# Shaping a nanobody against a Mesorhizobium DUF982 protein

Our target was a DUF982 domain-containing protein from Mesorhizobium.

Target sequence: MNDVWFSEPVVIDFEPSGHRKVSSCFEAVECLDLRWPRRARDRAWRSASRVCRDALDGLRSPTEARKTLRKAAKAAGLLA

Starting nanobody, numbered sequentially along its chain: QVQLQESGGGLVQPGGSLTLSCAASGYSVSRMSVGWFRQAPGKENEGVAAIFAYSGRTTYADSVKGRFTISRDNAKDTVYLRMNSLKPEDTAIYYCASGRKLGLSPKLVDYWGQGTQVTVSS

Co-folded model of the target and the binder:
Amino acid sequence: MNDVWFSEPVVIDFEPSGHRKVSSCFEAVECLDLRWPRRARDRAWRSASRVCRDALDGLRSPTEARKTLRKAAKAAGLLA
Amino acid sequence: QVQLQESGGGLVQPGGSLTLSCAASGYSVSRMSVGWFRQAPGKENEGVAAIFAYSGRTTYADSVKGRFTISRDNAKDTVYLRMNSLKPEDTAIYYCASGRKLGLSPKLVDYWGQGTQVTVSS
């Protein structure tokens, strides 16, 4: 499996678990699928899910993926 | 180790339909780009259809667009090729294949299946 790395992590606060440094598209997809609160699974979450998966397939840049993940975390109130 | 096993090949009349299955083991189809390739006697191996691992996006050879559909069932670790409006030129051995960024290029294949014969004949 080829991961796709961010130039800088997105730090996301998943209370009570604490902060998670999300450094890659695979880690991003894992968080989006398994840890994201159900009530926060909105349009920004759907966009981050799509773009991070596209990046893992080599179809989108890691920069764009990181940006969409950060936007989704901000919209959900999870951005540290 | 990844193993790919095709099934569903056979003899069909022109205009008919057939669905091929590719059962994967040793790795999840949700983490593999999977494609179908075909080789007719005396011809080069050509990519027919592929589905990308993470996005689920699909791509098709121009010769099969609108007639063939690739799909994936992650619960069964199986990829399908539904073939409609079959023509004699679709006659070939069809191979399931996987690779990390597999499109329609056989050079990007990591693992090949055994092949299943499809014959379209009047």

Every structure and outcome here came from computational prediction, and none was measured.

## Aromatic contacts and the CDR3 loop

The first mutant carried four binder swaps: Arg31 to Phe, Tyr54 to Phe, Arg100 to Gln and Lys101 to Arg. On the target, Arg31 had grazed Phe26; Tyr54 had covered Met1, Phe26, Arg53, Leu56 and Asp57; Arg100 had touched Asn2; and Lys101 had brushed Asp57 and Gly58.

With these in place, the binder was predicted to outbind the start, and it became the parent sequence. Phe31 settled against target Phe26, while Phe54 kept tyrosine's contacts. Gln100 reached target Met1 and hydrogen-bonded to the Asn2 backbone, and Arg101 bonded to the backbone of target Leu56. Both packing and hydrogen bonding may have helped.

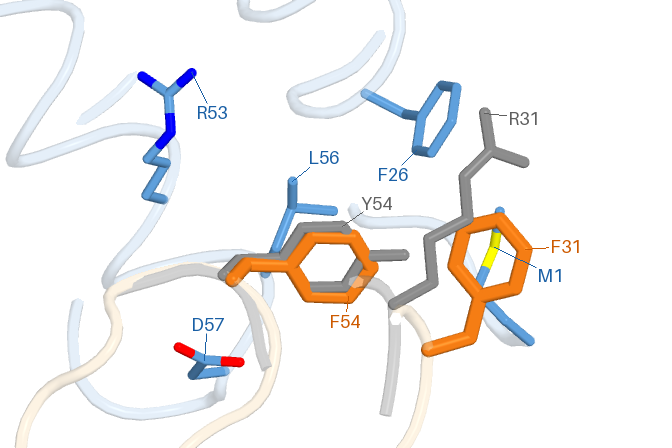
Tyr54 to Phe and Arg31 to Phe, with old side chains gray, new ones orange, and target residues including Phe26 and Leu56 blue. Here and below, any dashes link polar atoms that lie close in one sampled model; the description keeps to bonds found in a majority of the models.

## Around the target's Asp54 and Asp57

Next came Ser33 to Asn and Ser55 to Tyr. Ser33 had skimmed target Asp57, while Ser55 had hydrogen-bonded to it through backbone and side chain and rested against target Arg53 and Asp54. The swaps severely compromised predicted affinity. No reliable complex emerged, perhaps because tyrosine could not fit where serine had.

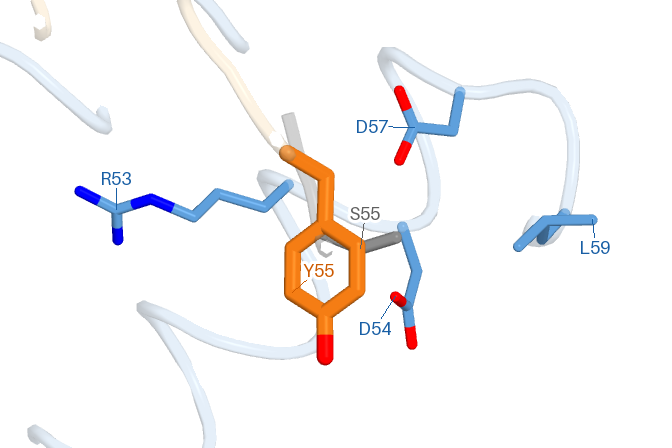
Ser55 to Tyr beside target Arg53, Asp54 and Asp57.

Ser55 to Lys was then paired with Arg57 to Ile, replacing that same serine and an arginine that had formed a salt bridge with target Asp54 and touched Leu59. Computationally, this mutant bound very unfavorably compared with the parent sequence, and its placement was uncertain. It probably gave up polar contacts to both target aspartates.

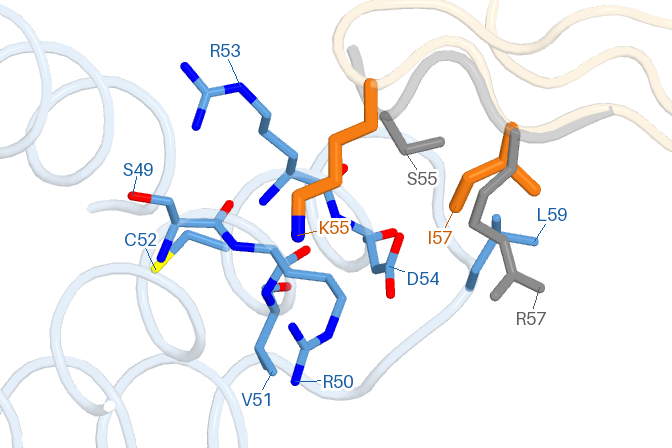
Ser55 to Lys and Arg57 to Ile, overlaid on the parent's pose near target Arg53, Asp54 and Leu59.

Another mutant combined Ser33 to Tyr, at the edge of target Asp57, with Gln100 to Tyr, where glutamine had engaged target Met1 and Asn2. In the prediction, it fell far short of the parent sequence and found no convincing fit. The bulky rings may have crowded the interface.

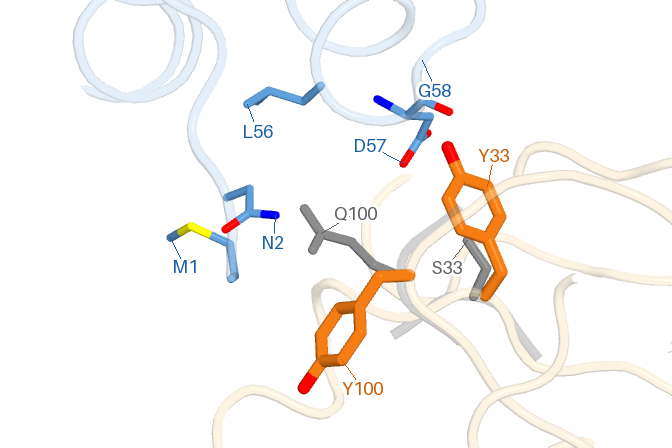
Gln100 to Tyr and Ser33 to Tyr, superimposed on the parent's pose by target Met1, Asn2 and Asp57.

Arg57 to Val and Arg101 to Leu replaced the arginines that had bonded to target Asp54 and the Leu56 backbone, respectively. These swaps sharply reduced modelled affinity. Val57 still touched target Leu59 but made no salt bridge, Leu101 had no lasting contact, and Gln100 let go of target Met1 and Asn2. Hydrophobic side chains apparently could not stand in for those polar links.

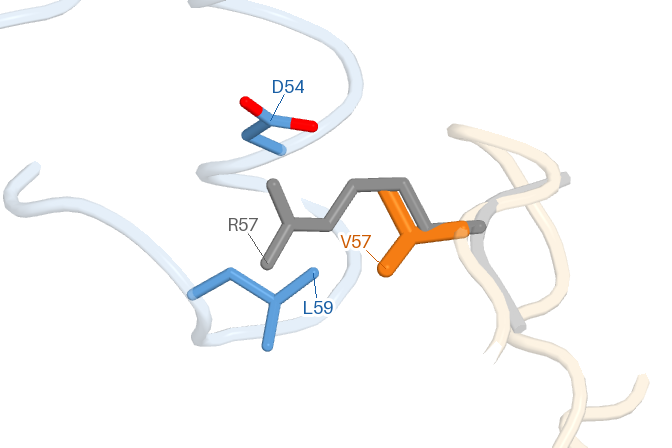
Arg57 to Val with target Asp54 and Leu59.

## The patch at target Phe26 and Leu56

Phe54 to Tyr and Gln100 to Arg restored two starting residues. Phe54 had covered the target patch around Phe26 and Leu56, and both it and Gln100 had touched target Met1. Computed binding compared unfavorably with the parent sequence. Both positions lost Met1, the hydrogen bond to target Asn2 disappeared, and Ser55 slipped off target Asp54. This suggested that Phe54, Gln100 or both had contributed to the earlier gain.

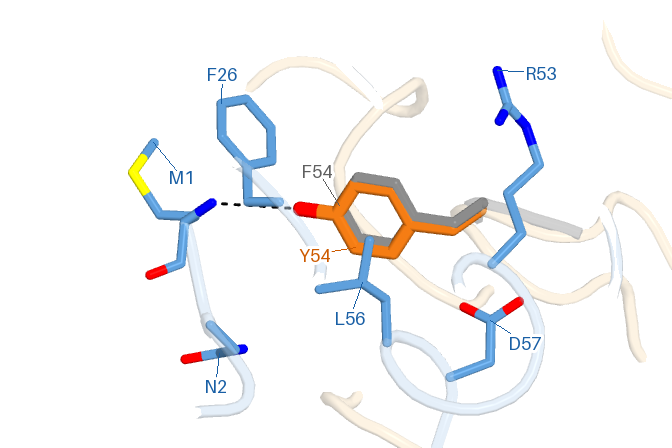
Phe54 to Tyr among target Met1, Phe26 and Leu56.

Phe54 to Thr and Arg101 to Ser shortened the residues lying on that patch and along target Leu56 to Gly58. With both in place, the binder was predicted to underperform the parent sequence badly. It could not be placed reliably, plausibly because the small side chains left too much surface uncovered.

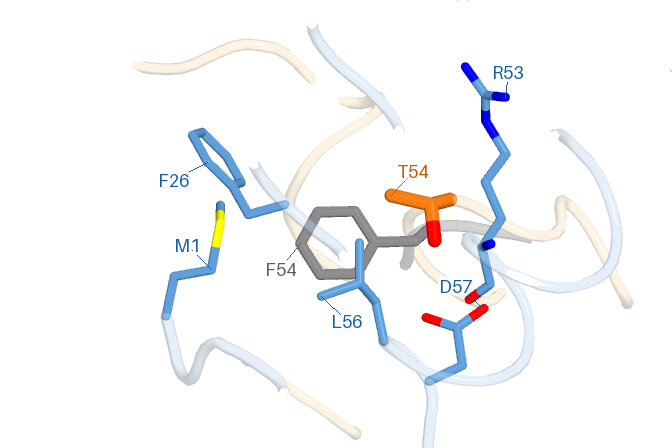
Phe54 to Thr facing target Phe26, Arg53 and Leu56.

Then Phe54 to Trp, Ser55 to Glu, Gly56 to His and Gln100 to His arrived together. The first three positions had all bordered target Asp57, glycine only lightly, and Gln100 had bonded to target Asn2. The combination cut predicted affinity steeply and left the geometry unresolved. Glutamate near the target's aspartates was one suspect, and added bulk another.

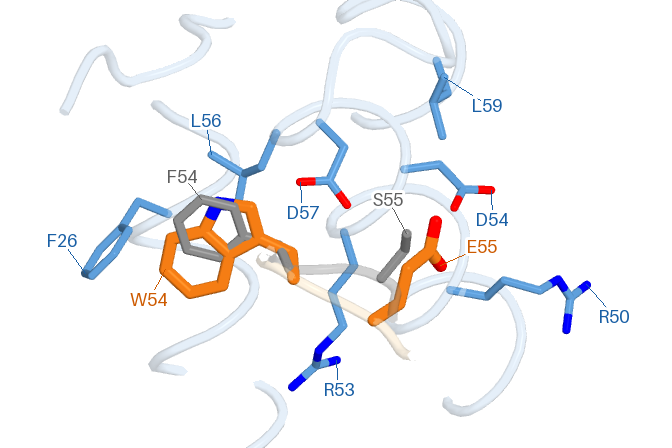
Phe54 to Trp and Ser55 to Glu, laid over the parent's pose near target Phe26, Asp54 and Asp57.

Phe54 to Asp and Arg57 to Leu changed the ring on the patch and the salt-bridge partner of target Asp54. Computationally, this binder fared far worse than the parent sequence, with no dependable binding mode. A negative charge likely suited neither the hydrophobic patch nor nearby target Asp57, and leucine could not form a salt bridge.

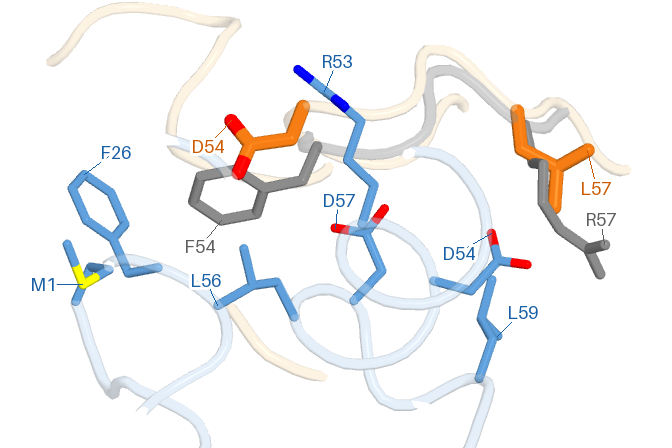
Phe54 to Asp and Arg57 to Leu, overlaid on the parent's pose with target Phe26, Asp54 and Asp57.

## Beside target Leu59

The next mutant carried Phe52 to His, Phe54 to Tyr, Ser55 to Arg and Gly56 to Trp. All four old residues had lain by target Asp57, with Phe52 also against target Leu59. The binder was predicted to trail the parent sequence by a wide margin. No trustworthy arrangement emerged; large residues at 55 and 56 may have distorted this turn of CDR2.

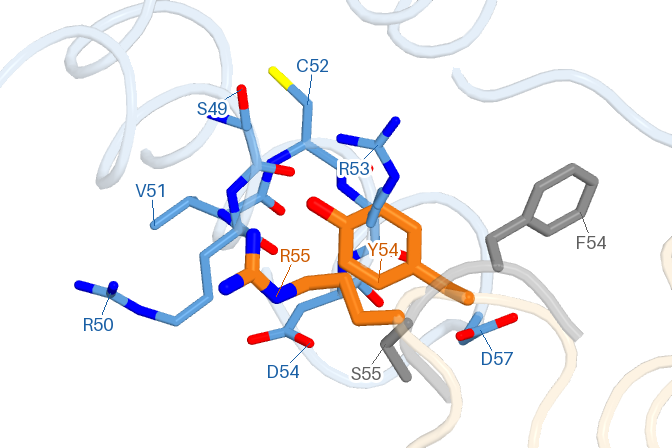
Phe54 to Tyr and Ser55 to Arg, superimposed on the parent's pose by target Arg50, Arg53 and Asp57.

Phe52 to Tyr came with Lys107 to Glu. The phenylalanine had leaned on target Asp57 and Leu59, while the lysine had no regular target partner. These swaps boosted predicted affinity, and both entered the parent sequence. Tyr52 kept the same neighbors and Glu107 gained none, so the contacts did not explain the improvement.

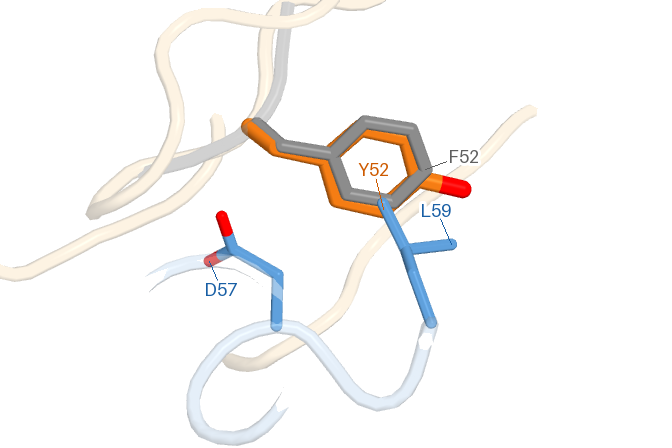
Phe52 to Tyr against target Asp57 and Leu59.

Tyr52 to Asp and Arg101 to His then replaced that ring and the arginine resting on target Asp57 and Gly58. Modelled binding was much poorer than for the parent sequence, and the complex was uncertain. Aspartate may have repelled target Asp57, while histidine may have lacked arginine's reach.

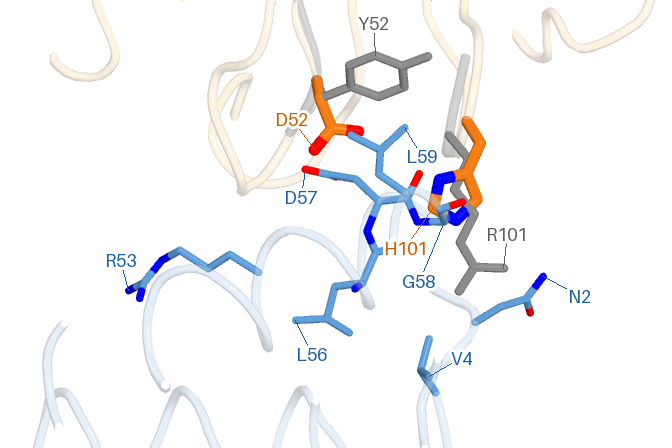
Arg101 to His and Tyr52 to Asp, laid over the parent's pose near target Asp57, Gly58 and Leu59.

## The rim of the interface

Tyr27 to Gln, Ser30 to Arg and Ser105 to Asn altered loop residues with no persistent target contact. With them in place, the binder was expected to outbind the parent sequence, and all three were kept. The new residues made no lasting contact either, leaving the reason open.

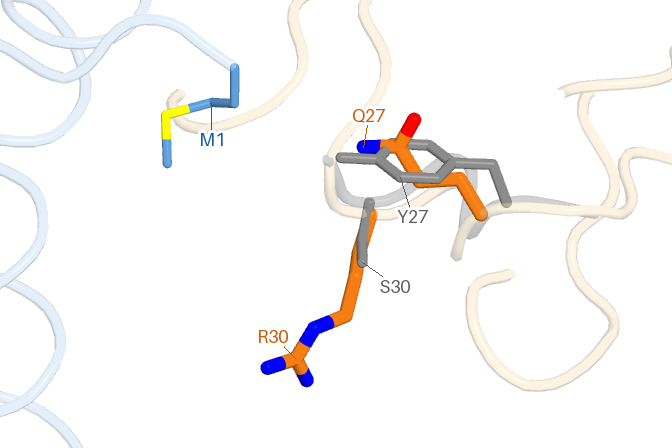
Tyr27 to Gln and Ser30 to Arg, shown with target Met1.

Ser33 to Gly accompanied Val109 to Ala. The serine had just reached target Asp57, and the valine had no stable contact. The swaps raised computed affinity and were carried forward, although neither new residue engaged the target steadily. Gln100 took over from Arg101 in bonding to the target's Leu56 backbone but left Met1, and Ser55 lost touch with target Asp54. Smaller residues may have let the loops settle differently.

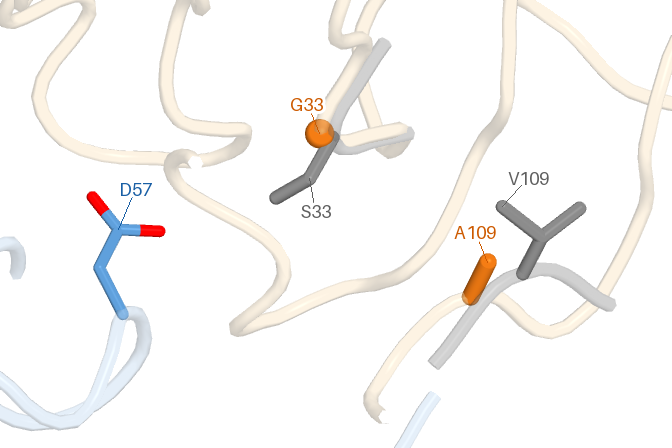
Ser33 to Gly and Val109 to Ala, shown with target Asp57.

## The CDR2 core

Phe54 to Val and Gln100 to Arg changed the ring on the target's Phe26 patch and the glutamine bonded to its Asn2 and Leu56 backbones. Computationally, the mutant bound far less favorably than the parent sequence. Val54 kept its backbone bond to target Asp57 but missed Met1 and Phe26, and Arg100 lost target Asn2. Added contacts from binder Arg57 and Arg101 apparently could not compensate.

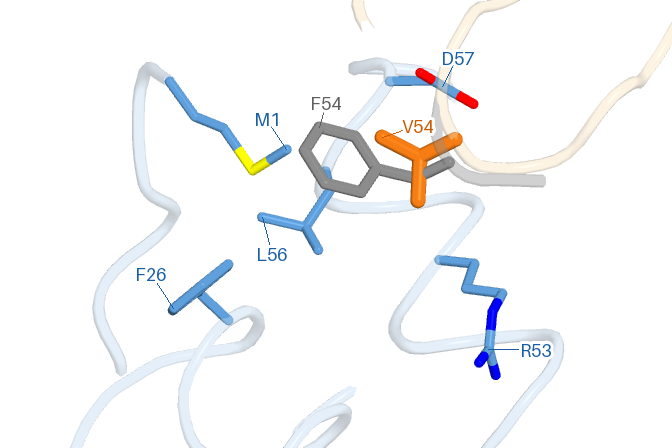
Phe54 to Val with target Met1, Phe26 and Asp57.

Another mutant joined Tyr52 to Gly, Ala53 to Gly, Gly56 to Lys and Arg57 to Ser. The first three had met target Asp57, Ala53 through a backbone hydrogen bond. Arg57 had paired with target Asp54 while sitting near the target's like-charged Arg50 and Arg60. This binder was predicted to underperform the parent sequence greatly, with no well-defined placement. Losing the ring and salt bridge, and loosening the loop, probably outweighed any relief from repulsion.

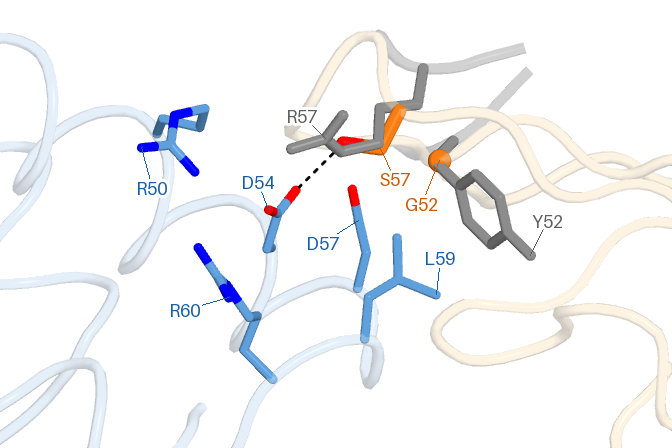
Arg57 to Ser and Tyr52 to Gly near target Arg50, Asp54, Leu59 and Arg60.

## What this target wanted

The best design was the parent sequence that had acquired Gly33 and Ala109. It had a confidently modelled interface and was predicted to bind far better than the start.

Best sequence: QVQLQESGGGLVQPGGSLTLSCAASGQSVRFMGVGWFRQAPGKENEGVAAIYAFSGRTTYADSVKGRFTISRDNAKDTVYLRMNSLKPEDTAIYYCASGQRLGLNPELADYWGQGTQVTVSS

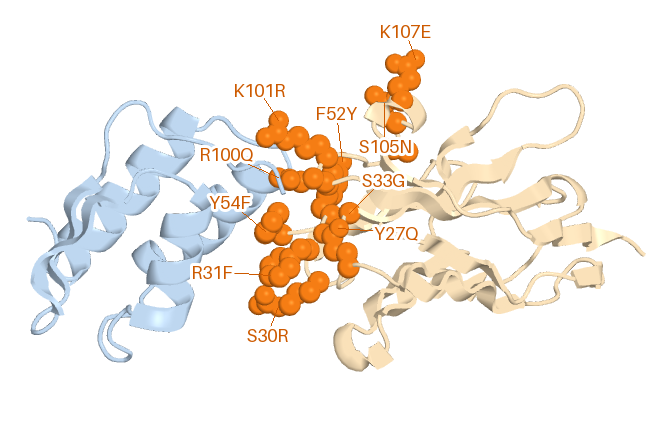
The whole final complex, with the target pale blue, the binder pale orange and side chains that differ from the start as orange spheres.

The predictions favored a CDR2 loop that held target Asp57 through backbone hydrogen bonds at binder positions 53 to 55 and the small hydroxyl side chain of Ser55. Around that anchor, they favored an aromatic residue at 52 against target Leu59, phenylalanine at 54 reaching target Met1 and Phe26, and arginine at 57 paired with target Asp54. In CDR3, they preferred Gln100 for bonding to the target's backbone and the long Arg101 along target Asp57 and Gly58.

They disfavored mutants with bulk at binder positions 33, 55 or 56, small or acidic residues at 52 or 54, or replacements for Arg57, Gln100 or Arg101. Because swaps always came in groups, each single-position preference remained an inference. Overall, predicted binding improved when the chemistry of the CDR2 core was preserved and the loops around it were adjusted.